The target was an SsgA family sporulation and cell division regulator from Nonomuraea typhae.

Target sequence: MREVTISQGLTMWTARHGDGGLHAWLHFDVDEPFEVELELLLDGSTFVSWVFDRSLLARGAEEPAGEGRVRIAPHVVPGFLLLELYLAGEGAEPIRCSASALVIADFVARTHVAAPLELAEGLAAVELEDFLVGLLGEGAA

Starting minibinder, 71 residues: MSFRFKLSPETSAQIEALSDDELADLVRAVAGRFPSSGDGRSAKRFSAMLALSSGPRVAAIVDEVERELRQ

Backbone model:
């Protein structure tokens, strides 16, 4: 099995967990080049994770981004990003936390070295067009 | 030089010639062929690629089908 993964540890600070913050990790797999996984260790040694589009990290660093379970925006404090992480379940209060913008930017840059977005998008585009051509040609043939 | 995703003009024209129902079926086929890993975000990328490479009619139908599939 061929695996190339990138993992980056980082601290996430919330008001509920004081100055010590929470341990978190960002994971990237070159075989899923559009996605990243954020894993968070909660009190009591419980792991929770979110899988979302890699581009959200870059967009959220510039302006509020995300419409799903992960929402990211620039923090009012320079050098930090604000994250809202929604747990499963209706009406659950999101985890609101902050993290170093530089650590996240470095992780994003490393994912682009390992799997350049242009290459990943190009391969996906070829795959999509091949599928569409097959469907449309079947109808005509 | 950088490449931006574009469907061929031939494929794009065929898609725009489909009826609304046929186009919705095509979008469903795309969503079924390219399933997401995790909570569905990867599948949305291929539908978004289709919508961005096409006109607003196709984009509206992509949005409608994705809303339907979420139920």
């Amino acid at each position: 099995m061929r695996e190339v993964t990138i993992s980056q540890g980082l601290t996430m600070w919330t008001a509920r967990h004081g100055d010590g913050g929470l341990h978190a990790w960002l994971h990237f797999d070159v075989d899923e080049p559009f996605e990243v996984e954020l894993e968070l260790l909660l009190d009591g040694s419980t792991f929770v994770s979110w899988v979302f589009d890699r581009s959200l990290l870059a967009r959220g660093a510039e302006e509020p981004a995300g419409e799903g379970r992960v929402r990211i925006a620039p923090h009012v404090v320079p050098g930090f990003l604000l994250l809202e992480l929604y747990l499963a379940g209706e009406g659950a209060e999101p985890i609101r936390c902050s993290a170093s913008a530089l650590v996240i930017a470095d992780f994003v840059a490393r994912t682009h070295v390992a799997a350049p977005l242009e290459l990943a998008e190009g391969l996906a585009a070829v795959e999509l067009e091949d599928f569409l051509v097959g469907l449309l040609g079947e109808g005509a043939a | 030089m950088s490449f931006r995703f574009k469907l061929s003009p031939e494929t794009s024209a065929q898609i725009e010639a489909l009826s609304d129902d046929e186009l919705a079926d095509l979008v469903r086929a795309v969503a079924g062929r390219f399933p997401s890993s995790g909570d569905g975000r990867s599948a949305k990328r291929f539908s978004a690629m289709l919508a961005l490479s096409s006109g607003p009619r196709v984009a509206a139908i992509v949005d409608e089908v994705e809303r339907e599939l979420r139920q």

The site centred on a helical stretch near the target's C-terminus, where hydrophobic L128, F131, L132, L135 and L136 lay beside acidic E127 and E129. A neighbouring patch of target loop and strand included F34, E35, F52 and D53. All structures and binding effects described here were predicted, and none was measured.

## Variant 1: T11A, L26Q

In the starting binder, T11 in helix 1 hydrogen-bonded to target E129, and L26 in helix 2 rested against target L132 and L135. The variant was predicted to be a worse binder, and no reliable pose emerged. Losing a hydroxyl and putting a polar amide against leucines could each have contributed.

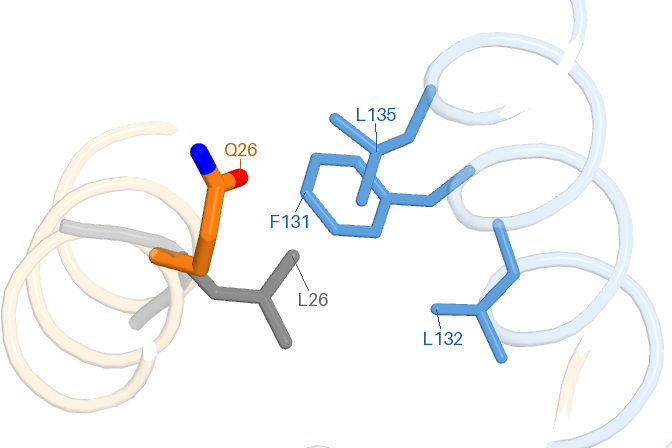
L26Q beside target F131, L132 and L135, with the old side chain gray, the new one orange and target residues blue. Throughout, dashed lines are the polar contacts of just the one model drawn; the description keeps to bonds found in a majority of the models.

## Variant 2: S2R, D39A

Both positions lay in binder loops: S2 had no lasting contact, and D39 grazed target V51 and R69. With these swaps, the design was expected to bind much like the current lead, still the starting sequence, and they were dropped. R2 stayed free and A39 brushed target E32 and E35, suggesting that neither position mattered much in this pose.

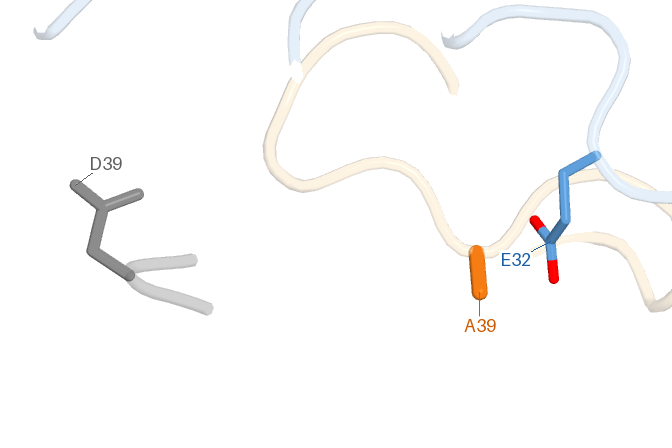
D39A near target E32, with the old binder laid onto the new pose.

## Variant 3: I15V, V30A, D39N

Binder V30 in helix 2 sat against target L128 and F131. I15 in helix 1 only skimmed target L132 and L136, as D39 did target V51 and R69. Applied to the current lead, these mutations disfavored binding in the prediction. The binder could not be placed confidently, perhaps because smaller side chains left the hydrophobic interface underfilled.

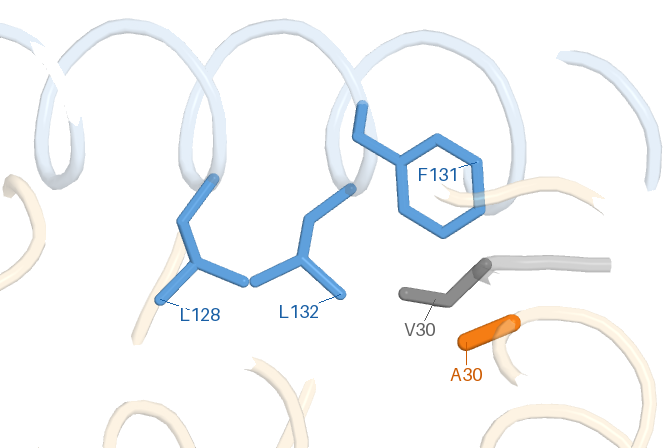
V30A beside target L128, F131 and L132.

## Variant 4: R33I, F34V, F46L

Binder R33 in helix 2 formed a salt bridge with target E127 and touched F131. In the following loop, binder F34 covered target E127, L128 and F131, while F46 in helix 3 met target A124. Against the current lead, the mutations were predicted to leave a poorer binder. Its pose was uncertain, plausibly because a charge pair and two aromatic rings disappeared together.

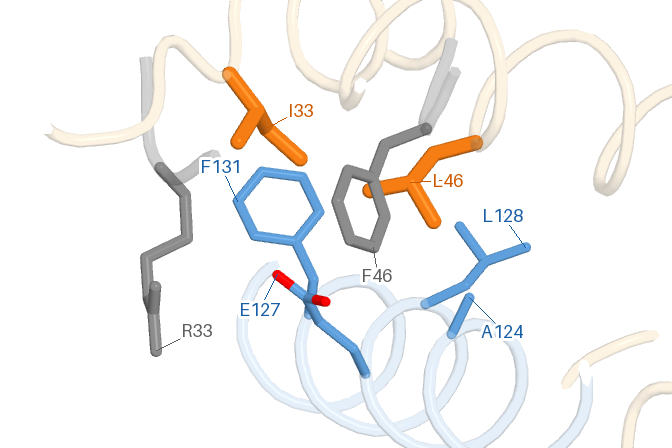
F46L and R33I beside target A124, E127, L128 and F131.

## Variant 5: L7Q, R33Y, S37A

Binder loop residue L7 lay against target E129 and L132, R33 paired with target E127, and loop residue S37 grazed target E32, E35 and V51. The prediction flagged little change in affinity, so the lead stayed. Q7 loosened its contacts and Y33 kept the packing without the salt bridge, while A37 settled against target E35 and V51. Gains may have offset losses.

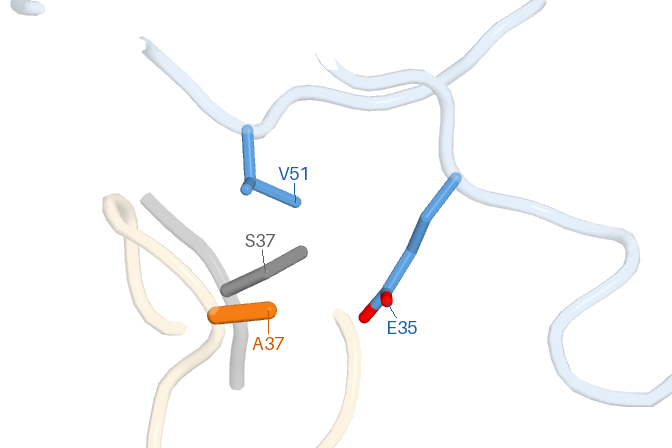
S37A beside target E35 and V51, with the old binder laid onto the new pose.

## Variant 6: M1E, F3S, Q14V

At the binder's N-terminus, M1 brushed target E118 and F3 had no regular partner; Q14 in helix 1 touched target L136. Introducing the mutations kept predicted affinity about level, and they were not retained. E1 and S3 made no lasting contact. V14 still reached target L136, so that contact apparently needed no amide.

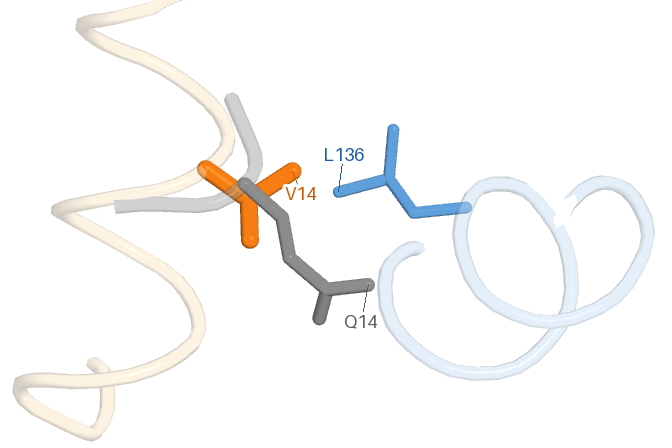
Q14V beside target L136.

## Variant 7: F34A, M49E

Binder F34 covered target E127, L128 and F131, and M49 in helix 3 lay across target A124, A125 and L128. This variant was computed to be a worse binder, with no dependable pose. Removing the ring probably cost packing, and burying glutamate against nonpolar residues would also be costly.

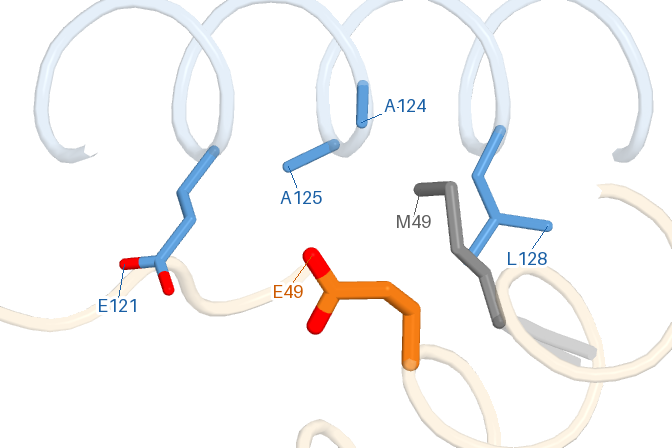
M49E beside target E121, A124, A125 and L128.

## Variant 8: E10A, A29Q, S37P

Binder E10 in helix 1 had no steady partner, A29 in helix 2 touched target F131, and S37 grazed target E32, E35 and V51. With these swapped in, the design ended up a far stronger binder in the prediction and became the current lead.

Q29 reached target L135 as well as F131, A10 remained free, and P37 brushed target E67 and G68. The pose shifted: binder A43 now met target F34 and made a backbone hydrogen bond to target D53, while binder L18 and M49 lost some packing. Longer reach, a stiffer loop and less negative charge near an acidic target were all plausible causes, but none was isolated.

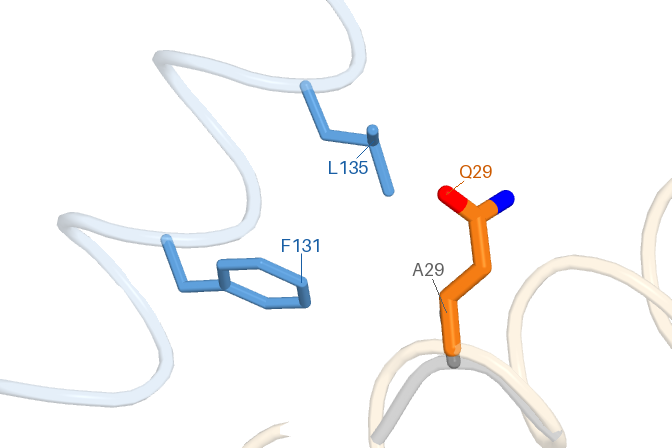
A29Q beside target F131 and L135, with the old binder laid onto the new pose.

## Variant 9: F34V, P37F, A43N

In the new lead, binder F34 touched target E127 and L128, P37 skimmed target E67 and G68, and A43 in helix 3 engaged target F34 and D53. The mutations strongly disfavored modelled binding. No reliable pose remained; valine may have left a gap while the two larger residues crowded the neighbouring patch.

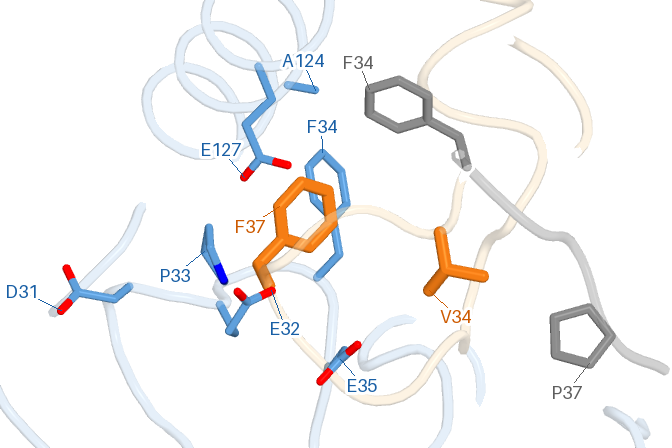
P37F and F34V near target E32, F34, E35 and E127, with the variant laid onto the earlier pose.

## Variant 10: R4S, Q29E, A48R

Binder loop residue R4 had no lasting contact, Q29 lay against target F131 and L135, and A48 in helix 3 grazed target L128. The mutations were predicted to leave a much poorer binder, which could not be placed confidently. New charges beside hydrophobic target residues were a possible cause.

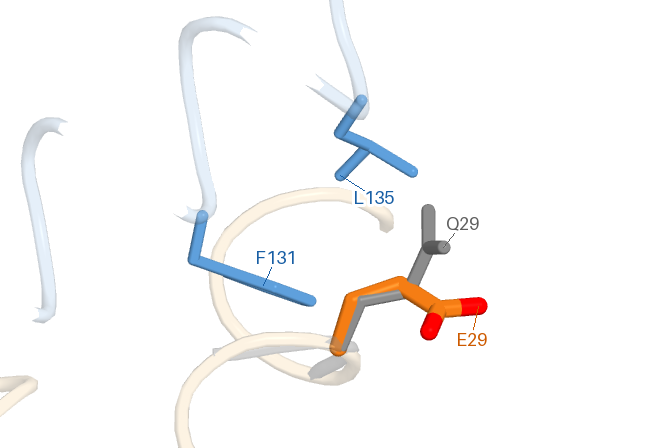
Q29E beside target F131 and L135, with the variant laid onto the earlier pose.

## Variant 11: R33I, F34V, D39E

Binder R33 and F34 together covered target E127, L128 and F131, while D39 lightly touched target R59 and G66 to G68. The prediction flagged a large affinity loss and gave no trustworthy pose. R33I and F34V had also appeared in variant 4, casting more suspicion on them than on the conservative D39E.

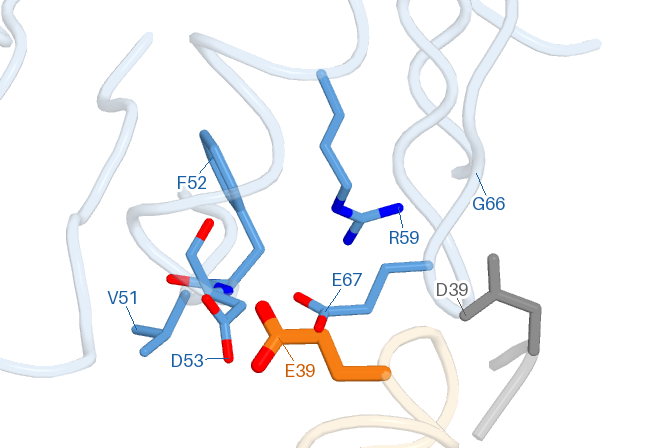
D39E near target D53, R59, G66 and E67, with the variant laid onto the earlier pose.

## Variant 12: R33I, F34V, G38I

The same binder pair facing target E127 was changed alongside loop residue G38, which skimmed target E67 and G68. Introducing these sharply lowered predicted affinity, again without a settled pose. Isoleucine might have restricted the loop, but the recurring pair offered the simpler explanation.

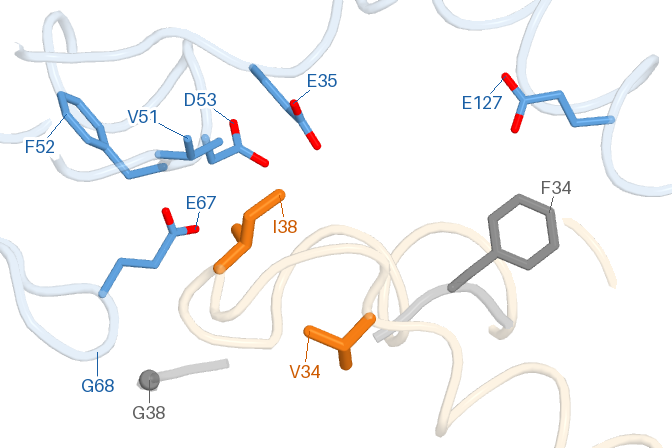
G38I and F34V near target D53, E67, G68 and E127, with the variant laid onto the earlier pose.

## Variant 13: T11R, S47M

Binder T11 hydrogen-bonded to target E129 and touched L132, while S47 in helix 3 met target F34 and E121. The variant was predicted to be a far worse binder. R11 formed a salt bridge with target E129, but the pose moved, M47 disengaged, R33 lost its bridge to target E127, and A43 left target F34 and D53. The new contacts apparently could not repay those losses.

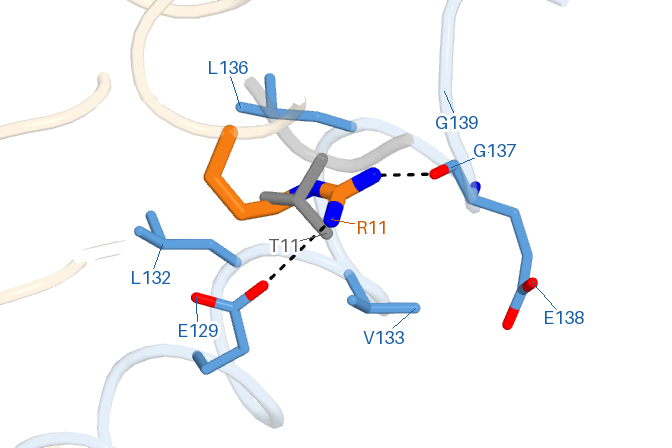
T11R beside target E129, L132, V133 and E138.

## Variant 14: L18W, K44H

Binder loop residue L18 grazed target L136. K44 in helix 3 formed salt bridges with target E32 and E127 and lay against target F34. After the swaps, the design ended up a much weaker binder in the prediction. W18 packed against target L136, but H44 lost steady contact and the pose shifted. Lysine had probably tied the two parts of the site together, a job ill suited to shorter, mostly neutral histidine.

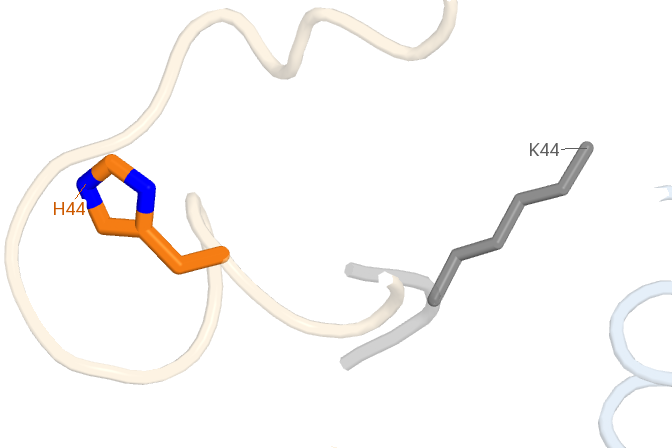
K44H, with the old binder laid onto the new pose and no target residue close enough to draw.

## Variant 15: S42A, L50F

In binder helix 3, S42 only brushed target D53, and L50 had no regular partner. Applied to the current lead, the pair favored predicted binding and was carried forward. The backbones of binder A42 and G40 now hydrogen-bonded to target D53, and binder R41 gained a salt bridge with target E35. Alanine may have steadied the start of the helix, though F50, still off the target, could have helped indirectly.

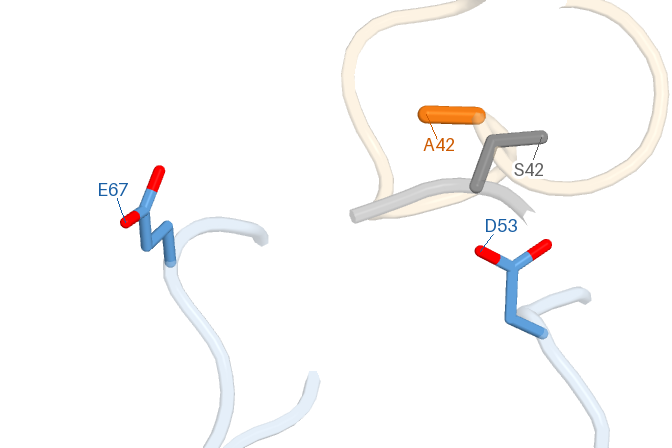
S42A beside target D53 and E67.

## Variant 16: R4D, A10K, A51P

By now binder R4 formed a salt bridge with target E121, A10 remained free, and A51 in helix 3 touched target A125. These mutations were predicted to leave a far poorer binder, and its placement was unresolved. Aspartate could have repelled target E121, and proline could have disrupted the helix.

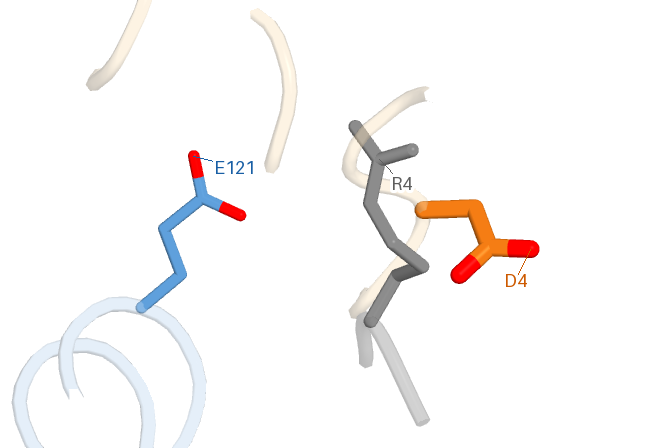
R4D beside target E121.

## Variant 17: V30Y, D39W, R41W

Binder V30 sat against target L128 and F131. In the binder loop, D39 paired with target R69, and R41 paired with target E35 while touching V51 and F52. The prediction flagged a steep affinity loss, with no convincing pose. The bulky aromatics could not keep those salt bridges and may have overfilled the interface.

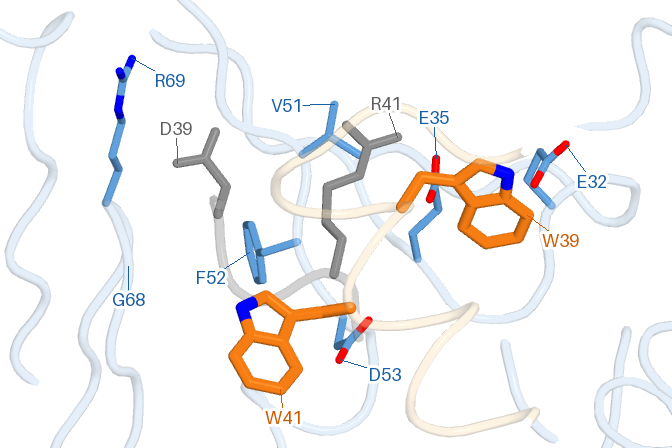
D39W and R41W near target E35, V51, F52 and R69, with the variant laid onto the earlier pose.

## Variant 18: S8A, S12T, R33K

Binder loop residue S8 hydrogen-bonded to target E129 through both backbone and side chain. S12 in helix 1 was free, and R33 engaged target E127 and F131. Introducing these raised predicted affinity, making this the current lead. A8 kept the backbone bond, K33 kept the salt bridge and packing, and T12 stayed free. Binder F3 gained contact with target E118, but the contacts did not clearly explain the improvement.

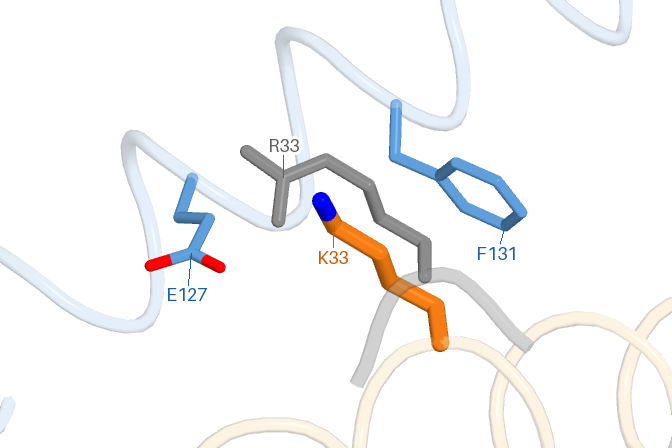
R33K beside target E127 and F131.

## Variant 19: F34K, A43N

Binder F34 lay against target E127 and L128, and A43 engaged target F34 and D53. The variant was computed to be a far worse binder and lacked a reliable pose. Any attraction between lysine and target E127 seemingly failed to offset the lost ring, crowding at binder position 43, or both.

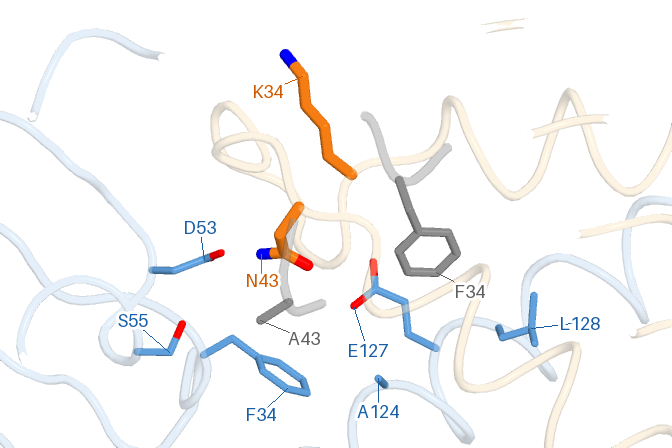
F34K and A43N near target F34, D53, E127 and L128, with the variant laid onto the earlier pose.

## The final design and its interface

Variant 18 was the best overall, with a confidently modelled interface and far better predicted binding than the start. It carried S8A, E10A, S12T, A29Q, R33K, S37P, S42A and L50F.

Final sequence: MSFRFKLAPATTAQIEALSDDELADLVRQVAGKFPSPGDGRAAKRFSAMFALSSGPRVAAIVDEVERELRQ

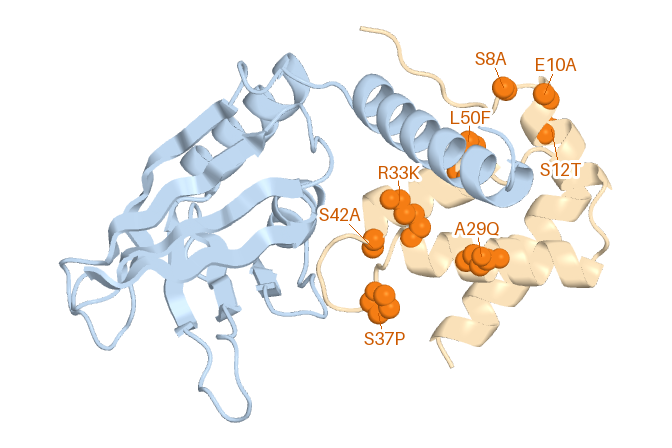
The final complex, with the target pale blue, the binder pale orange and side chains that differ from the start as orange spheres.

Along the target's helical stretch, the predictions favored hydrophobic binder residues L26, V30 and F34, with Q29 reaching target L135. Every variant replacing binder F34 fared worse, although it was never changed alone. Target E129 was met by binder T11 and the backbone at position 8, and target E127 by lysine or arginine at position 33, though one neutral variant carried tyrosine there. Binder positions 7 and 14 also tolerated the replacements tried.

At the neighbouring patch, the predictions favored small binder residues A42, A43 and S47 near target D53 and F34, with binder K44 spanning target E32 and E127. Because mutations always came in groups, these preferences remained inferences. The changes to avoid appeared to be shrinking the central hydrophobic side chains, placing charges against the target's nonpolar face, removing the charge at binder position 44, putting proline within helix 3, and adding bulk at that helix's start or in the loop before it.